# Side-chain swaps in a nanobody against uL24

The target was the bacterial large ribosomal subunit protein uL24.

Target sequence: MKFKTGDKVVVIAGKDKGKEGKILKVLRKENKVIVENVNIVKKHQKSDGRNPGGIIEMEAPIHASNVMILDPKTNQRTRVGYTYDKNNKKVRVTKKSSTKLD

Starting nanobody, numbered sequentially along the chain: QVQLVESGGGLVQAGGSLRLSCAASGSDYDIYMMGWYRQAPGKQRDFLAVIRTDGRTNYADSVKGRFTISRDNAKNTAYLQMNSLKVEDTAVYYCAAIGYGETYPDYWGQGTQVTVSS

Co-folded model of the target and the binder:
């Protein structure tokens, strides 16, 4: 999966289309992401003394195909390419402006 | 990987106030919810408050109206303002970082003692 936590993305399909936000969590097995302020739902959580109980609003997962990276330089939708850093590690770059995402 | 250090604990008279701080270091602070918990001697660790990355908050009923959680992402710091303190608030207070989608905190601080005297 090309997405990582912290990426700035835009929602390109569904009820939240056009919303921009930061990826808070990547669910790689489900090919889903949690994006800040996107797909807010009310959840009824049980209290167990460690976790909050009651009705809580939180971002729910959306499918990763419904988002695209926002290029940090242009703030436009971009595809993602790859290059290598000074330690010979594979890093992501934006195709739009060749900005490193890693 | 987040490291958490609490400060601001101490001795305070009932009815008084304290402000706890939780300084976070490491990467990715801004993708975690921040929470405060406490543990009195011989008791289980109890949830007090949580603040989401977007600033939304939830509180345990026992502290609503008296405690306020906040965060300053520029300083990588979360705060707990505790007002109208009661003797039963005496405990070790813990800061926690909670990843989205997780049931339990990913990281804990070492705790700071708060003692409320009558």
């Amino acid at each position: 999966m090309k997405f990582k936590t912290g990426d700035k993305v835009v929602v390109i399909a569904g009820k939240d289309k056009g919303k921009e936000g930061k990826i808070l969590k990547v669910l790689r097995k489900e090919n889903k992401v949690i994006v800040e302020n996107v797909n807010i739902v009310k959840k009824h959580q049980k209290s167990d003394g460690r976790n909050p109980g009651g009705i809580i609003e939180m971002e729910a997962p959306i499918h990763a195909s419904n988002v695209m990276i926002l290029d940090p330089k242009t703030n436009q939708r971009t595809r993602v390419g790859y290059t290598y850093d000074k330690n010979n590690k594979k890093v992501r770059v934006t195709k739009k402006s060749s900005t490193k995402l890693d | 990987q987040v490291q958490l250090v609490e400060s601001g604990g101490g001795l305070v008279q009932a009815g008084g106030s304290l402000r706890l701080s939780c300084a976070a270091s490491g990467s990715d602070y801004d993708i975690y919810m921040m929470g405060w918990y406490r543990q009195a001697p011989g008791k289980q660790r109890d949830f007090l408050a949580v603040i989401r990355t977007d600033g939304r908050t939830n509180y345990a009923d026992s502290v609503k109206g008296r405690f306020t959680i906040s965060r300053d992402n520029a300083k990588n710091t979360a705060y707990l303002q505790m007002n109208s303190l009661k003797v039963e608030d005496t405990a070790v207070y813990y800061c926690a970082a909670i990843g989205y989608g997780e049931t339990y905190p990913d990281y804990w601080g070492q705790g700071t003692q708060v003692t409320v005297s009558s």

All structures and outcomes here are unverified predictions from a structural model, not measurements.

## The CDR loops

The first mutant carried T53->V in the binder's CDR2. The starting design, which served as the baseline, could not be placed reliably on the target, so T53 had no known partners. The predicted effect was a looser hold. The mutant could not be placed either, leaving no contacts to explain the difference.

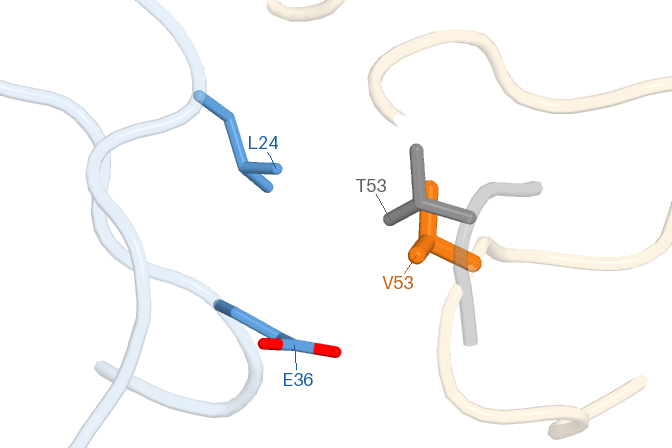
T53->V near target L24 and E36, with the old side chain gray, the new one orange and target residues blue. Throughout, dashed lines are the polar contacts of just the one model drawn; only those that persist from model to model count as bonds in the text.

R52->K/E102->K/Y104->W altered CDR2 and CDR3, again with no known contacts to start from. This mutant was predicted to bind less avidly than the baseline. Its position stayed uncertain, and no single swap could be blamed.

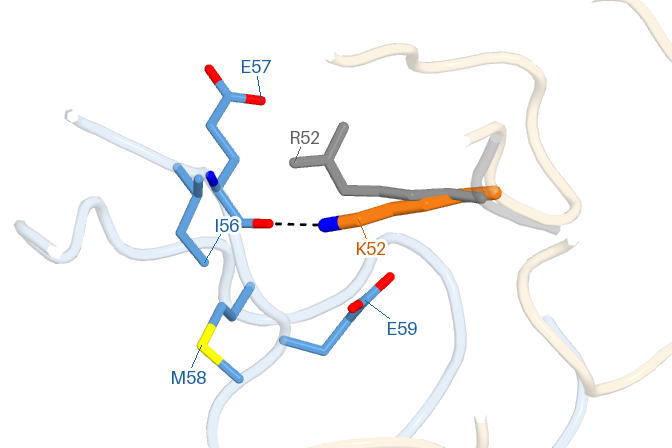
R52->K beside target I56, E57, M58 and E59.

I31->Y/T53->S/T103->V changed one residue in each CDR of the still unplaced binder. Predicted binding improved, and this mutant became the baseline. A defined interface appeared: Y31 lay against target T5, G6, K22 and L24, S53 hydrogen-bonded to target E36, and the V103 backbone bonded to target Q45. A broad ring and two polar anchors may have fixed the orientation together.

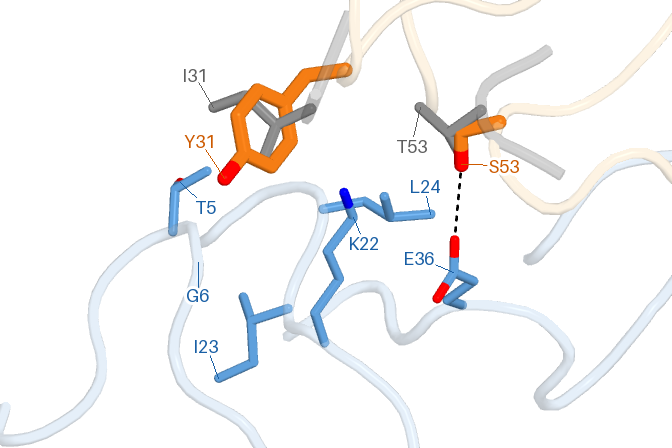
I31->Y and T53->S with target T5, G6, K22, L24 and E36.

## CDR2 and its neighbors

S53->Y/R56->D/I98->W replaced the serine bonded to target E36, an arginine that lay against and bonded to target N37, and a CDR3 isoleucine grazing target I56. The mutant was predicted to perform far worse than the baseline. The interface lost its definition, perhaps through crowding by two large rings or an added acid near target E36, E57 and E59.

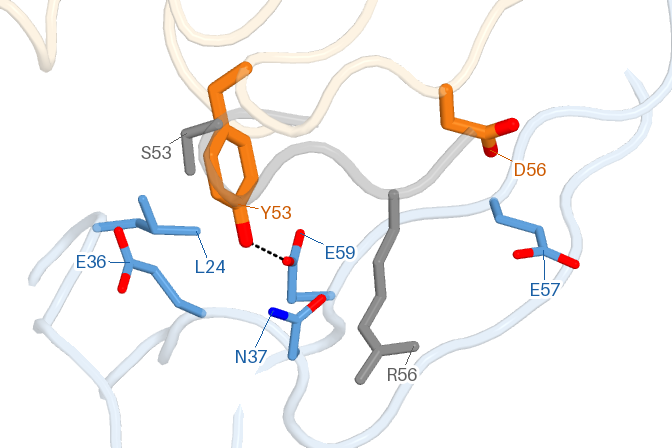
S53->Y and R56->D near target L24, E36, N37, E57 and E59.

In Y31->L/D54->N/N58->D, the outgoing Y31 had covered the target patch around L24. D54 had rested on target E36, close to the like-charged E59, and N58 had bonded to the backbone of target I55 and E57. In the model, these swaps rendered the binder less potent. No reliable placement remained. Losing the ring or making position 58 acidic may have outweighed any charge relief at 54.

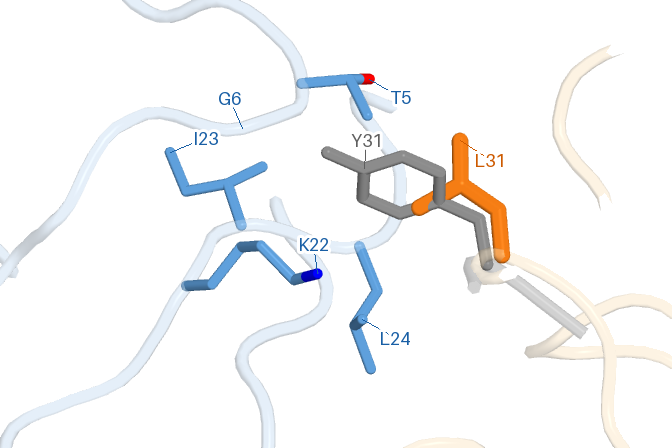
Y31->L against target T5, G6, K22, I23 and L24.

D54->S, made alone, removed the same aspartate from beside target E36 and E59. The predicted hold tightened, and the swap was kept. S54 still touched E36 and now hydrogen-bonded to target N37, which binder R56 released. A small neutral hydroxyl probably suited this acidic loop by offering a bond without repulsion. The earlier asparagine was also neutral, but its companion swaps had obscured its effect.

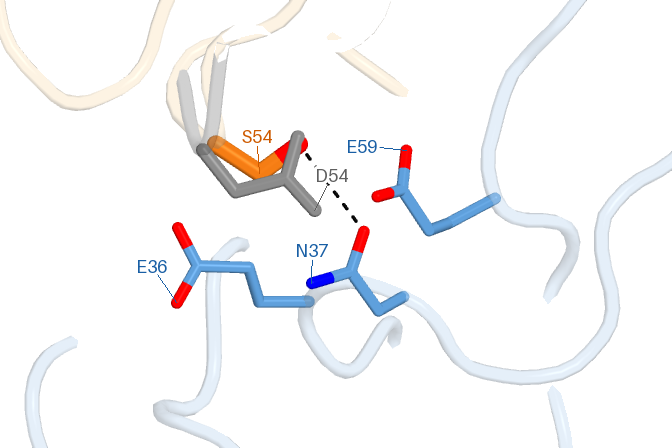
D54->S with target E36, N37 and E59.

S53->H enlarged a residue that by now only brushed target L24 and E36. The mutant was expected to bind less avidly than the baseline. H53 merely grazed E36, and although binder R52 gained contact with target E57, framework Y37 lost its bond to target Q45. The ring apparently added bulk without finding a useful partner.

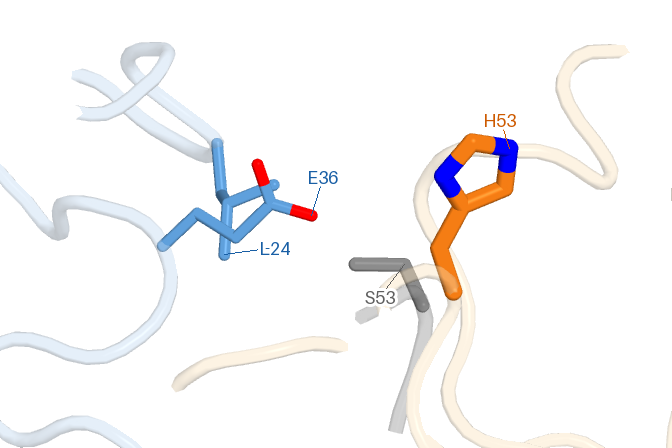
S53->H beside target L24 and E36.

## Around the target's M58

M33->L/T57->A replaced a CDR1 methionine lying on target M58 and a CDR2 threonine with no lasting contact. Computed binding improved, and both swaps entered the baseline. L33 kept the M58 contact, while A57 remained uninvolved. Binder D28 and D30 formed salt bridges with target K25 and K22, respectively, and Y31 traded target T5 for K25. Framework Y37 and F47 lacked bonds to target Q45 and G53 seen earlier. The less flexible leucine may have reseated CDR1, but its effect was not isolated.

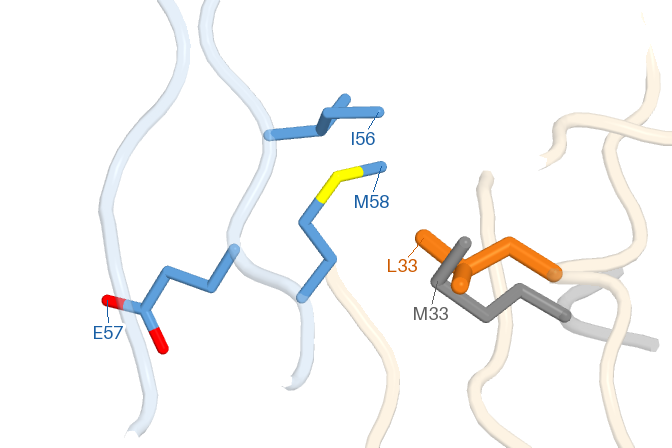
M33->L near target I56, E57 and M58.

R52->K/S54->W/Y104->E changed three well-connected residues. R52 had bonded to target N37, touched I40 and formed salt bridges with E57 and E59. S54 had bonded to target E36 and N37, and CDR3's Y104 to target Q45 and the K46 backbone. Predicted performance fell far below the baseline, and the binder had no dependable position. Lysine kept the charge but probably could not reproduce arginine's spread of bonds, and tryptophan may have crowded the E36 loop.

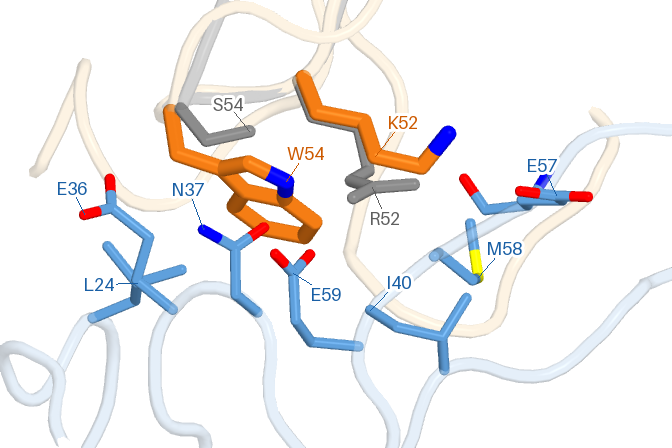
R52->K and S54->W, laid onto the earlier design's pose, near target E36, N37, I40, E57 and E59.

## CDR3 and the flanking contacts

In S53->D/Y100->H/V103->I, the original S53 had touched target L24 and bonded to E36. Y100 had covered target I34, M58, A60 and P61, and V103 had met target K43, Q45 and I56. The swaps were expected to make the binder much less potent. The model could no longer settle on an interface. Plausibly, D53 repelled target E36, and histidine was too small and polar for tyrosine's hydrophobic patch.

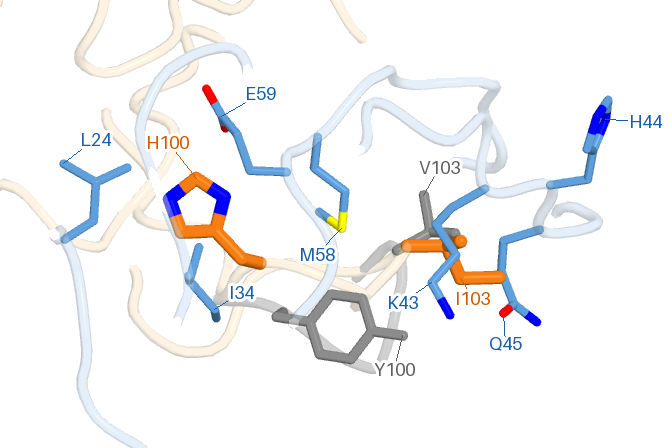
Y100->H and V103->I, laid onto the earlier design's pose, near target I34, K43, Q45 and M58.

Y31->I/V103->P/Y104->K removed the ring lying on target L24, K25 and I34, the valine on target K43, Q45 and I56, and the tyrosine bonded to Q45 and K46. The predicted hold loosened. The binder shifted, with I31 only skimming target T5 and L24 and K104 finding no stable partner. P103 retained valine's contacts and added target H44, so the cost more likely lay at 31 or 104.

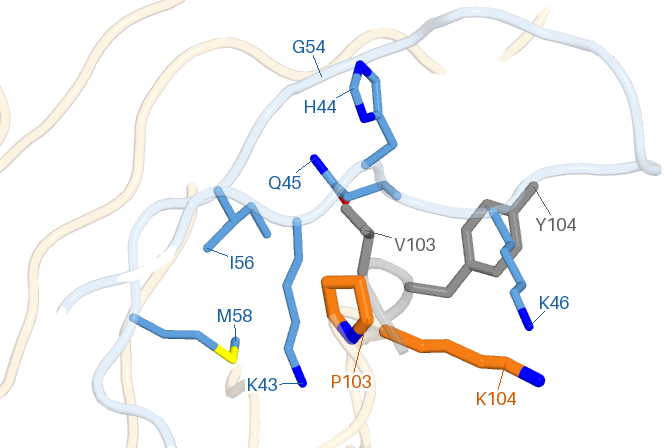
V103->P and Y104->K along target K43, H44, Q45, K46 and I56.

G99->L/Y100->N/Y104->L changed a glycine that grazed target M58 and both CDR3 tyrosines, which had engaged the target's I34 patch and Q45 region. The mutant was predicted to bind far less avidly than the baseline. L99 made no lasting contact, N100 just reached target L27, and L104 brushed target Q45. A small amide was probably a poor cover for the hydrophobic surface under Y100.

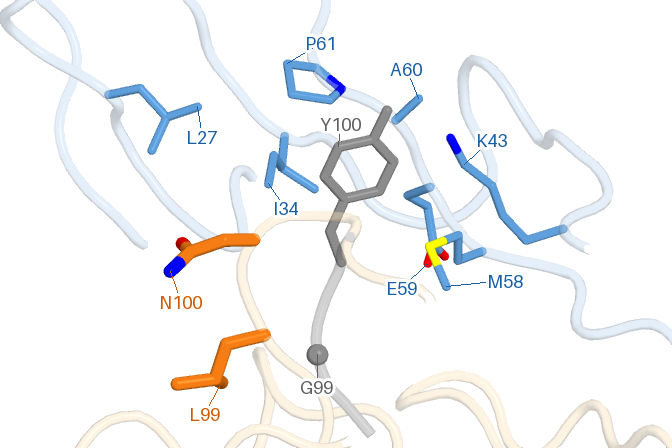
Y100->N and G99->L near target L27, I34, M58, A60 and P61.

## The target strand from I55 to E59

N58->D was a lone CDR2 swap at a residue with no persistent contact in this baseline. Predicted binding deteriorated sharply. D58 sat near the like-charged target E57, while binder R52 lost its bond to target N37 and D28 its salt bridge to target K25. Repulsion was the likely cause, consistent with the earlier mutant containing D58. Even a seemingly idle position could be sensitive to charge.

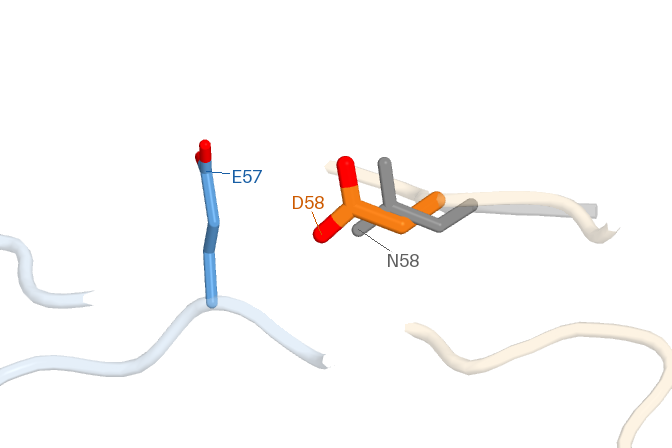
N58->D beside target E57.

G99->E/Y104->N/D106->S altered CDR3, where G99 had skimmed target M58, Y104 had bonded to target Q45 and K46, and D106 had made no steady contact. The mutant was predicted to outperform the baseline and replaced it. E99 still only brushed M58, N104 lightly touched Q45 and K46, and S106 remained free. Framework Y37 regained its bond to target Q45 and F47 settled on target G54 and I56, while CDR1's salt bridges disappeared. The swapped residues' own contacts did not explain the gain, which may have come from a better framework fit.

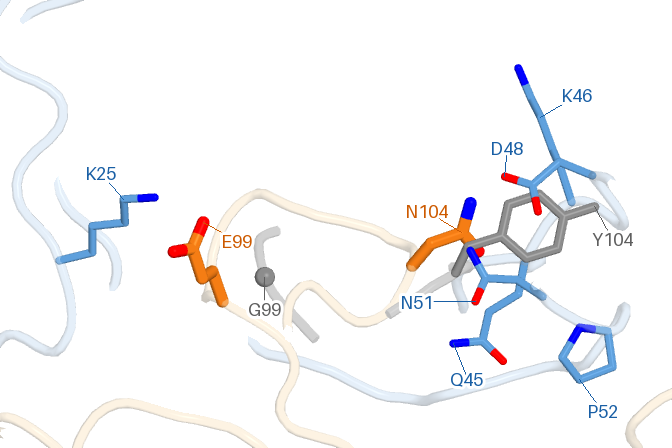
Y104->N and G99->E with target K25, Q45, K46, D48, N51 and P52.

R52->I singled out the arginine that bonded to target N37, lay against I40 and M58, and paired with E59. The swap was expected to leave the binder far less potent, and no trustworthy placement survived. Isoleucine offered neither charge nor side-chain hydrogen bonds, suggesting that R52's long polar reach anchored the interface.

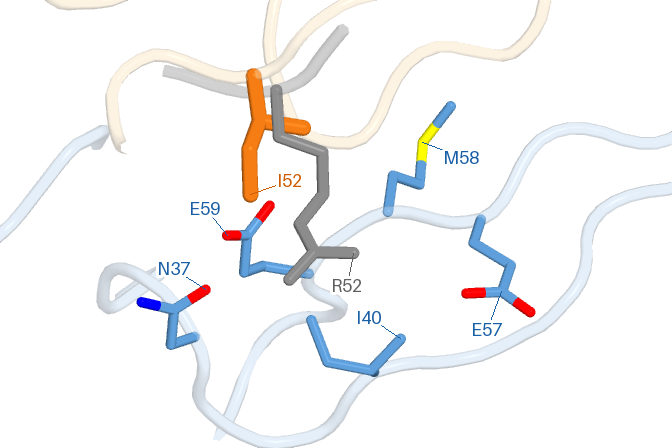
R52->I among target N37, I40, E57, M58 and E59.

## The target patch at L24 and I34

In S53->I/Y100->L/G101->M, S53 had rested on target L24 and G101 had grazed target I34 and M58. Y100 had spanned target L24, K25, I34, M58 and E59, bonding to K25 through its backbone and also to E59. The predicted hold was looser. I53 stayed on L24 and M101 reached target L27, I34 and P61, but L100 kept only L24 and I34. The added hydrophobic contact apparently did not repay the lost reach and bonds.

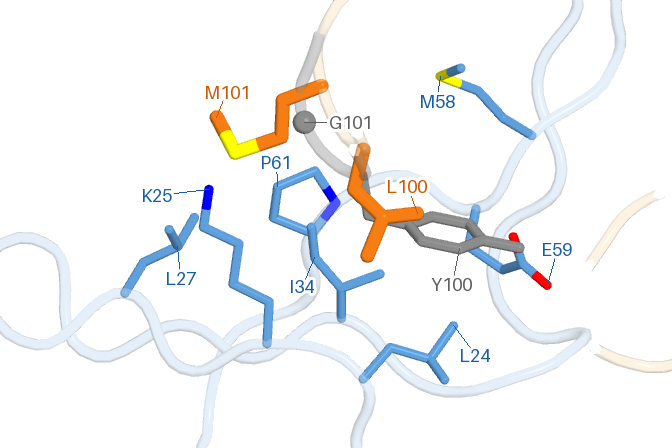
Y100->L and G101->M near target L24, K25, L27, I34, E59 and P61.

Y31->R/N58->F/Y100->V replaced the ring on target G6, K22 and L24, the asparagine again bonded to the backbone of target I55 and E57, and the widely connected Y100. The mutant was expected to bind much less avidly than the baseline. R31 touched only L24, F58 skimmed I55, and V100 met target L24, K25 and I34 without hydrogen bonds. All three lost contacts, so the cost was probably shared.

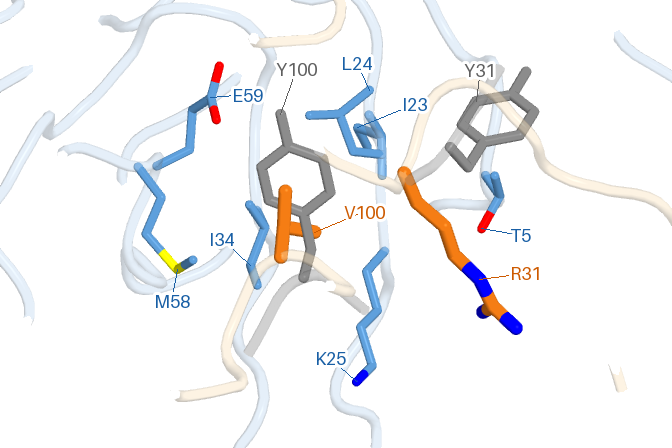
Y100->V and Y31->R near target T5, L24, K25, I34, M58 and E59.

## The whole interface

The best design carried I31->Y/M33->L/T53->S/D54->S/T57->A/G99->E/T103->V/Y104->N/D106->S. It had a confidently modelled interface and was predicted to bind far better than the start.

Final sequence: QVQLVESGGGLVQAGGSLRLSCAASGSDYDYYLMGWYRQAPGKQRDFLAVIRSSGRANYADSVKGRFTISRDNAKNTAYLQMNSLKVEDTAVYYCAAIEYGEVNPSYWGQGTQVTVSS

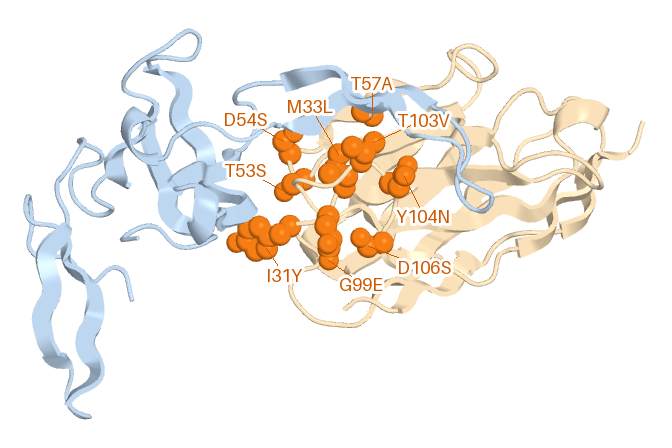
The final complex, with the target pale blue, the binder pale orange and side chains that differ from the start as orange spheres.

For this target, the predictions favored an arginine at binder position 52, reaching target N37 and E59, with small neutral serines at 53 and 54. They favored asparagine at 58, able to bond to the target's I55 and E57 backbone. Tyrosines at 31 and 100 covered the target surface around L24, although neither was tested alone. Binder L33, F47 and V50 supplied hydrophobic contact along target I56 and M58, while Y37 and the V103 backbone held target Q45. Position 104 did not need a ring.

The predictions disfavored acids at binder positions 54 and 58, and possibly 53 and 56, near the target's E36, E57 and E59. They also argued against bulk at 53, a hydrophobic replacement for R52, and giving up the aromatic reach of Y31 or Y100.